# Side-chain changes in a minibinder against an RNase H type-1 domain-containing protein

The target was an RNase H type-1 domain-containing protein.

Target sequence: MKLTIQTDGGARGNPGPSGIGVVITDEKRTTIKEISEYIGKATNNQAEYIALIRGLEEAKKLGAFEVSIVMDSELIIKQLKGEYKVRDAKLAVLFVKAWNMLQSFSSYSVKHVLRAKNKRADELVNEAIDQKI

Starting binder sequence: SMNNLDYLLDVFRDELREASDLEEMKEIAEEVTEIIKEMPEFFSSPEQKEKALEEIERVYIEEVEERLAQ

Here is the predicted structure of the unmutated complex.
């Protein structure tokens, strides 16, 4: 089974109250899962990685063996491609976790998109934070 | 090559060496440790999680001792 995982994470302040948004779609572009979750205090980049990790966990629960990752964070996509080194030790913990999970799929792809192409994930982030504060 | 833990330890050591003082080094180590502890199944087993925590502490102590020797 192939799944597409669109994620977003964000903070109100950097660091600040943070949320994640995850949208999982199948090959027919049918949405099969959405996640909107408050994650407490984090930086924007930490929230982005936490959203990715949560999306990968859910894809595994759903039985995916191939995943396509879509994010609007160019930095994180480049780090996942090995084009940029992670320089923050806190992010390195999250990066190593995400990387290890990606290696467990039969195949994966990562793709950067503009924020306008990631609107539903962004909405889920804002919903999570707004309901909490 | 470098495994996942070695990558993390390399980044951690570099950040400790760039820290302004011992207080900042302690804050970095505490924050890294907290993130590892809060993540279920940080690596593929609880043993790997415990090893990661032990290695973070070992590197922290080594860098503090090196800083104090200067």
């Amino acid at each position: 089974m192939k799944l597409t995982i669109q994620t977003d994470g964000g903070a109100r302040g950097n660091p600040g109250p943070s949320g994640i948004g995850v949208v999982i779609t199948d090959e027919k572009r049918t949405t099969i899962k959405e996640i909107s979750e408050y994650i407490g205090k984090a930086t924007n980049n930490q929230a982005e990685y936490i959203a990715l990790i949560r999306g990968l966990e859910e894809a595994k629960k759903l039985g995916a063996f191939e995943v396509s990752i879509v994010m609007d964070s160019e930095l994180i996509i480049k780090q996942l491609k090995g084009e940029y080194k992670v320089r923050d030790a806190k992010l390195a913990v999250l990066f190593v976790k995400a990387w290890n999970m990606l290696q467990s799929f039969s195949s994966y792809s990562v793709k950067h998109v503009l924020r306008a192409k990631n609107k539903r994930a962004d909405e889920l982030v804002n919903e999570a934070i707004d309901q909490k504060i | 090559s470098m495994n996942n833990l070695d990558y993390l330890l390399d980044v951690f050591r570099d950040e400790l060496r760039e820290a302004s003082d011992l207080e900042e080094m302690k804050e970095i180590a505490e924050e890294v440790t907290e993130i590892i502890k809060e993540m279920p199944e940080f690596f593929s087993s609880p043993e790997q999680k415990e090893k990661a925590l032990e290695e973070i502490e070992r590197v922290y102590i080594e860098e503090v001792e090196e800083r104090l020797a200067q």

All structures were predicted, and the effect of each change was judged by computation rather than measured.

## The first helix and the loop after the second

The first candidate made N4->V and V11->L in the starting design, the initial reference. In the binder's first helix, N4 had touched target V96, while V11 lay against target V86 through A89 and A92. The pair ranked far lower. The binder shifted, V4 reached target V93 and V96, and L11 kept only R87 and A89. Leucine may have fitted poorly, although neither change was tested alone.

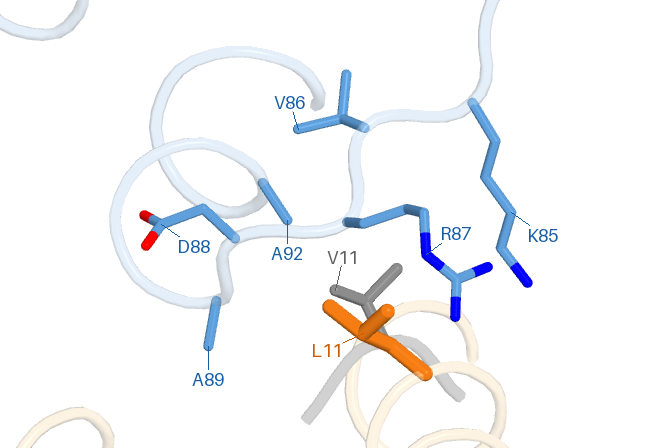
V11->L near target V86, R87 and A89, with the old side chain gray, the new one orange and target residues blue. Here and below, any dashes link polar atoms that lie close in one sampled model; the text goes by what most predictions agree on, which may be fewer bonds.

M39->F replaced a loop methionine resting on target L94 and K97. It was predicted to be harmful. The ring kept both partners and added target I53, so the contacts did not explain the drop.

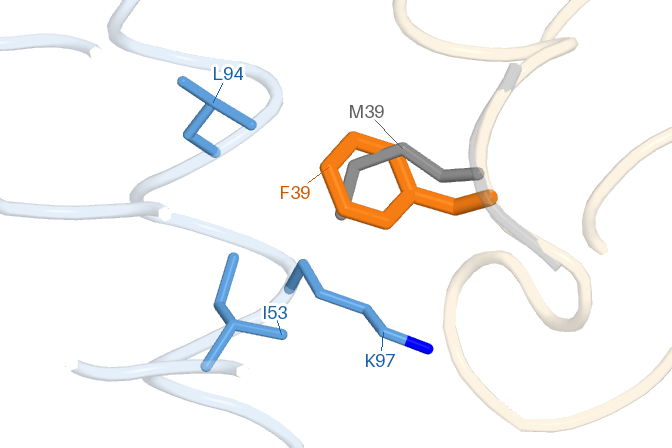
M39->F beside target I53, L94 and K97.

## The second helix

Binder V32 sat against target A89 and K90, and V32->Y put an aromatic ring there. The candidate ranked far lower. It could not be placed reliably on the target, perhaps because tyrosine was too bulky.

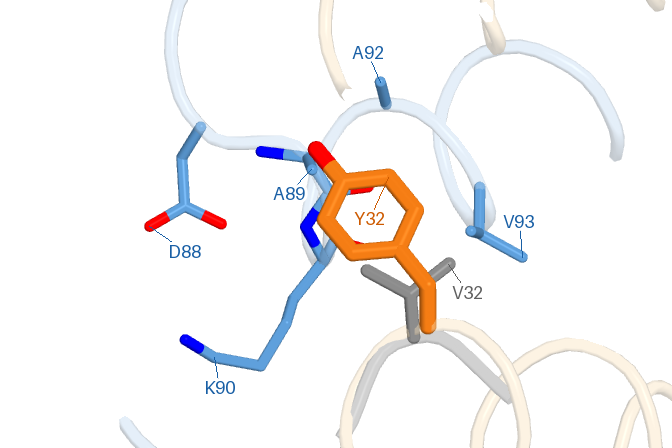
V32->Y overlaid on the reference pose, near target A89, K90 and V93.

V32->Y was next paired with E31->D, which shortened a glutamate salt-bridged to target K90. Together they were predicted to be very harmful. The binding arrangement was again uncertain, suggesting that the shorter acid could not compensate for the tyrosine.

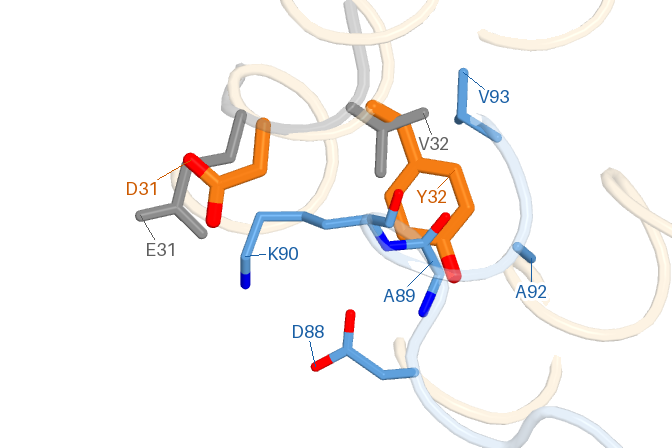
E31->D and V32->Y overlaid on the reference pose, near target A89 and K90.

V32->I only slightly enlarged the valine beside target A89 and K90. It ranked far below the reference. Isoleucine traded target K90 for V93, and in the binder's loop E41 lost its backbone hydrogen bond to target K97 while F43 left target V96. Even a little extra bulk apparently disturbed the seating.

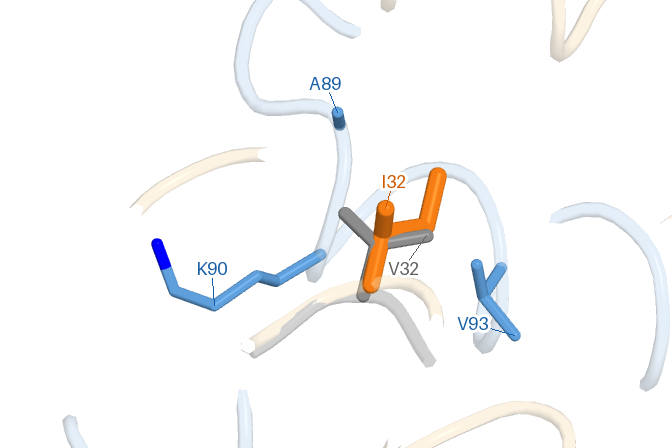
V32->I with target A89, K90 and V93.

Another candidate combined I35->W, at a residue touching target K90, V93 and L94, with F42->E, at a loop residue touching V93. It ranked much lower. W35 exchanged target V93 for Q46, and E42 lay near the like charge of target E57. Bulk, repulsion or loss of the phenyl ring could each have contributed.

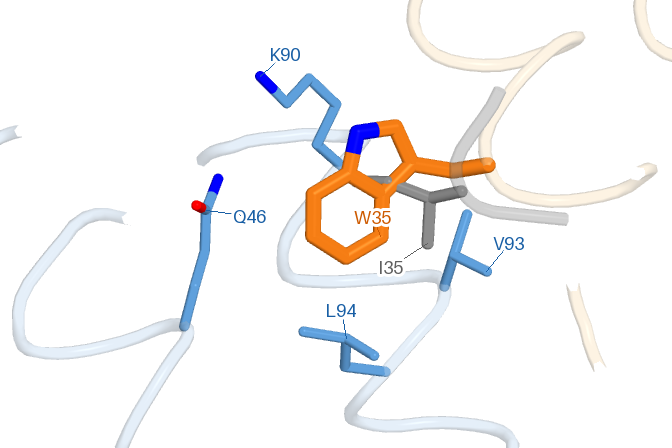
I35->W among target Q46, K90, V93 and L94.

## Contacts around target A89 and K97

F12->Y added a hydroxyl to a first-helix ring that leaned on target A89. The change was predicted to be harmful. Tyrosine made the same contact, leaving the cause unclear.

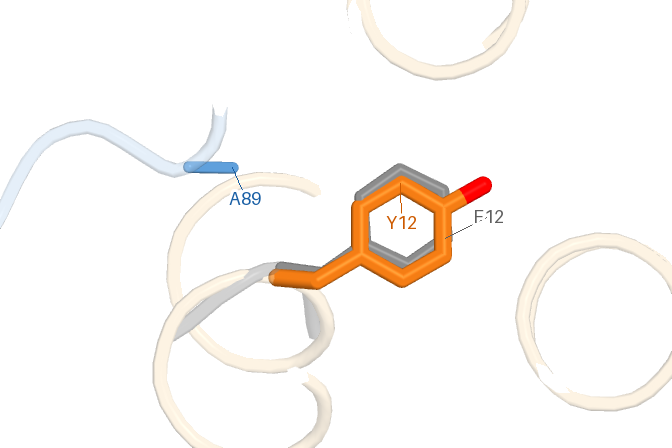
F12->Y next to target A89.

M39->D put an acid in place of the methionine on target L94 and K97, while E47->R altered a third-helix residue with no lasting target contact. This candidate ranked lower. D39 formed a salt bridge with K97 but left L94, binder E41 lost its hydrogen bond, and R47 remained unengaged. The charge pair probably did not make up for lost nonpolar packing.

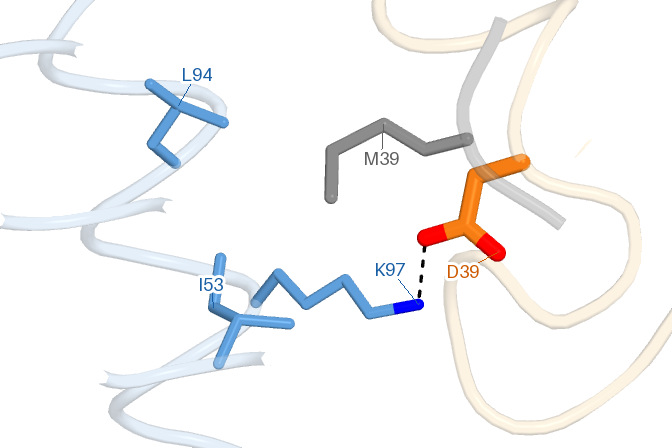
M39->D with target I53, L94 and K97.

V11->I enlarged the valine nestled against target V86 through A89 and A92. The result ranked far lower. All those contacts persisted, and binder E15 gained a salt bridge with target K90, so no lost interaction accounted for it. A tight size limit would fit both this result and the earlier leucine.

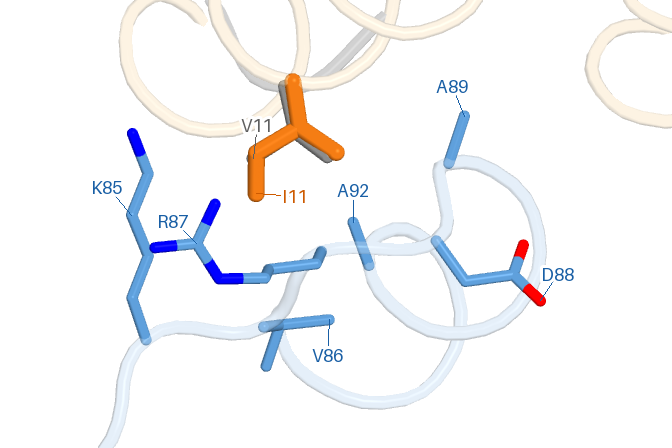
V11->I against target K85 through A89 and A92.

V32->Q introduced a longer, polar side chain where valine met target A89 and K90. It was predicted to be strongly harmful, and no dependable pose emerged. Every replacement tried here was larger than valine, pointing to limited room.

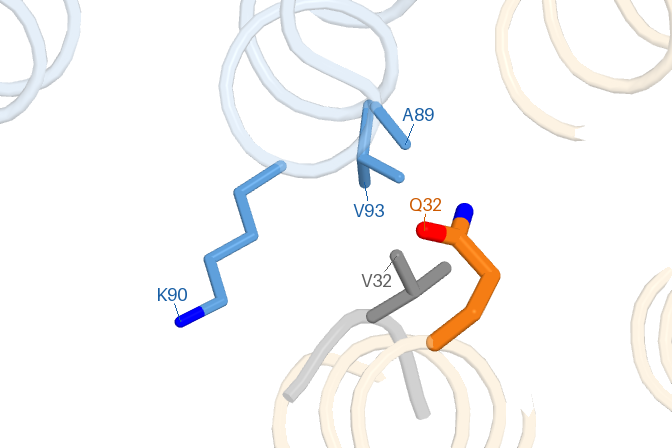
V32->Q near target A89, K90 and V93.

E15->A trimmed a glutamate that hydrogen-bonded to the backbone of target A89 but lay near the negative target D88. The candidate ranked much lower. Alanine only grazed A89, and binder V11 and F12 also lost hold of it. The hydrogen bond likely anchored this stretch of helix, outweighing any repulsion.

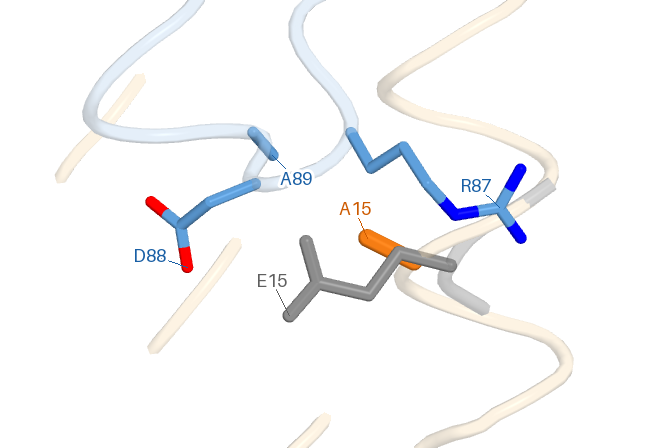
E15->A beside target R87, D88 and A89.

## Along the target helix and the loop before it

I35->L moved the branch point of the side chain lying on target K90, V93 and L94. It ranked higher and became the reference. In this model leucine touched only K90, while binder F42 gained target K97. Leucine generally suits helices better than isoleucine and may have let the neighboring loop settle, though the contacts alone gave no clear reason.

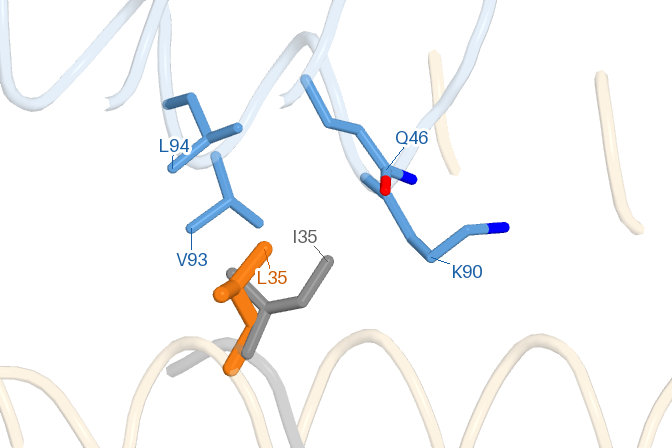
I35->L with target K90, V93 and L94.

With L35 retained, I36->V shortened a residue touching target V93, and E41->N replaced one whose backbone bonded to target K97. The combination was predicted to be very harmful. Both interactions survived, so the loss had no evident cause and could not be assigned to either change.

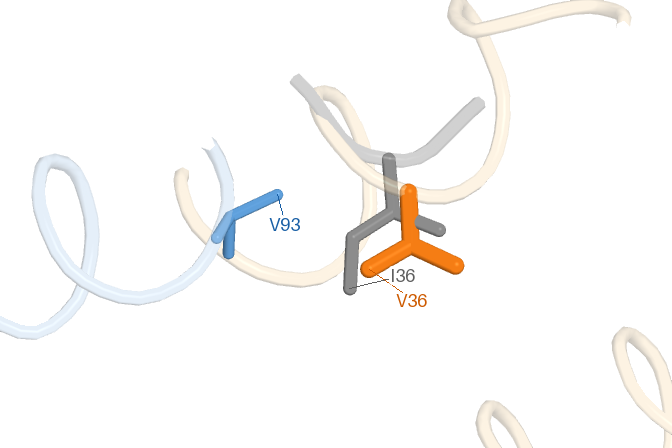
I36->V facing target V93.

Binder Y7 lay against target V86 and F95 and hydrogen-bonded to the V86 backbone. Removing its hydroxyl through Y7->F gave a lower-ranking design. The ring kept its neighbors and added target V96, but the hydrogen bond disappeared, as did a salt bridge from binder D10 to target K85. The hydroxyl probably helped hold the target loop against the binder.

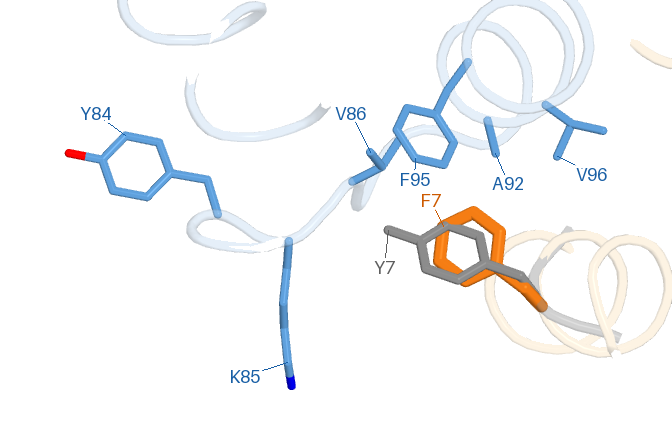
Y7->F among target K85, V86, F95 and V96.

E15->H replaced the glutamate bonded to target A89 near D88, and came with M39->F, whose methionine now touched target V93, L94 and K97. The pair was predicted to be helpful, and both changes entered the reference. H15 preserved the backbone hydrogen bond and rested against D88 and A89, while F39 met target I53, L94 and K97. Binder E31 lost its salt bridge to target K90. Keeping the anchor without a repelling charge was a plausible benefit, especially as M39->F alone had ranked lower. That earlier test lacked L35, however, so histidine's contribution was not isolated.

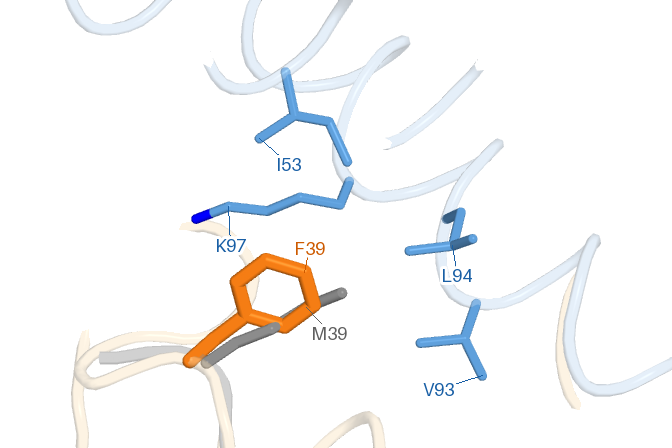
M39->F amid target I53, V93, L94 and K97.

F42->I and F43->W changed adjacent loop rings, the former on target V93, V96 and K97 and the latter on target V96 and N100. This candidate ranked far lower. I42 retained only K97, W43 found no stable partner, and binder E41 lost its hydrogen bond. The loop's fit seemed to depend on one or both phenylalanines.

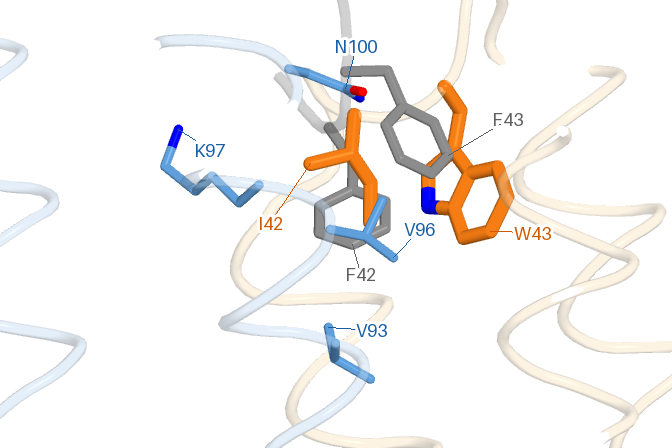
F42->I and F43->W near target V93, V96, K97 and N100.

N4->P placed proline near the start of the first helix, where asparagine touched target V96. It ranked far higher and was carried forward. P4 met both V96 and target W99, and binder M2 settled onto target F95 and W99. Proline is well tolerated in a helix's first turn, and its rigid, nonpolar ring may have organized this end of the binder against the aromatic patch.

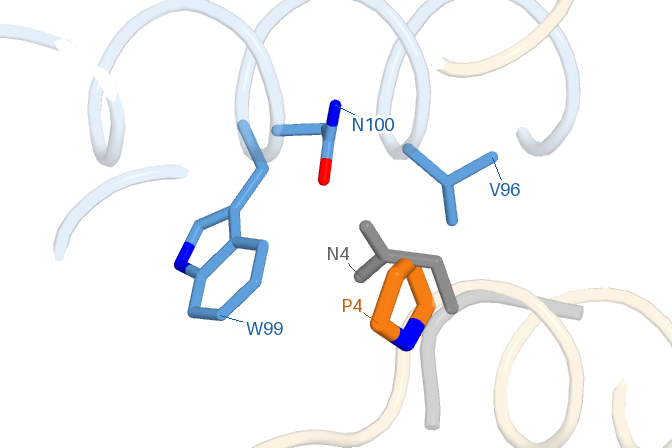
N4->P beside target V96, W99 and N100.

In this reference, binder L35 contacted target K90, V93 and L94. L35->E was predicted to be harmless but offered no clear gain, so leucine stayed. Glutamate reached the same residues, presumably through the nonpolar part of its side chain.

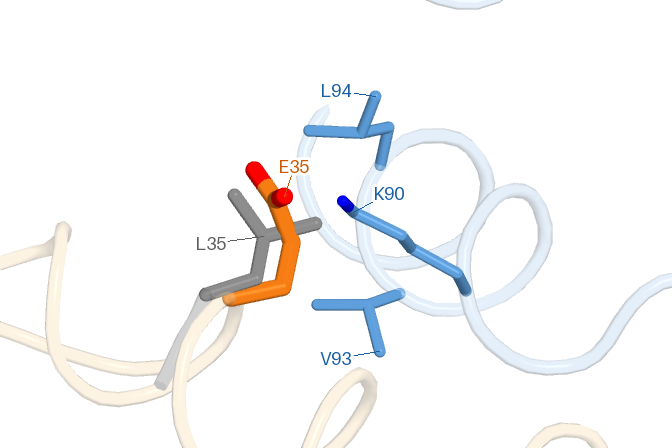
L35->E with target K90, V93 and L94.

P4->W replaced the proline on target V96 and W99, and Y7->G removed the side chain that bonded to target V86 and touched F95 and V96. The design ranked much lower. The binder moved, with W4 on target V93, K97 and N100, G7 scarcely reaching V96, and binder M2 off the aromatic patch. Added bulk, the missing tyrosine or glycine's flexibility could each have unseated the helix.

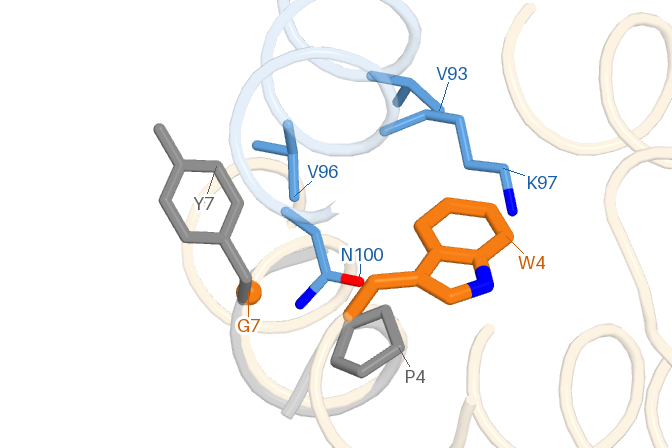
P4->W and Y7->G near target V93, V96, K97 and N100, with the old binder overlaid on the new pose.

## The interface as a whole

The best design carried N4->P, E15->H, I35->L and M39->F. It ranked far higher than the start, and its interface was predicted with confidence.

Final binder sequence: SMNPLDYLLDVFRDHLREASDLEEMKEIAEEVTELIKEFPEFFSSPEQKEKALEEIERVYIEEVEERLAQ

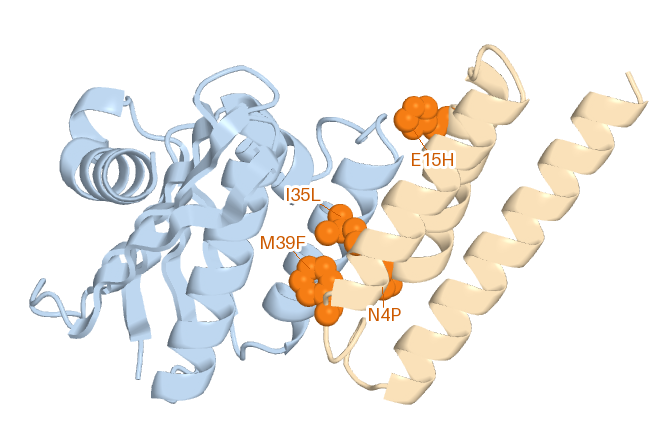
The final complex, with the target pale blue, the binder pale orange and side chains that differ from the start as orange spheres.

The predictions favored a binder that covered the nonpolar face of the target helix from A89 to W99 and made hydrogen bonds around its edges. In the binder's first helix, that meant proline at position 4 against target V96 and W99, tyrosine at 7 bonded to the target V86 backbone, and phenylalanine at 12. Position 15 called for a side chain able to bond to the target A89 backbone, with histidine doing well alongside F39. Compact valines were preferred at binder positions 11 and 32, whereas 35 accepted leucine or glutamate. The best design also retained I36 on target V93, and F42 and F43 around target V96.

The predictions disfavored enlarging either valine, removing the hydrogen-bonding groups at 7 or 15, and the combinations that replaced F42 or put an acid at 39. An added contact or salt bridge was not by itself a sign of better predicted binding.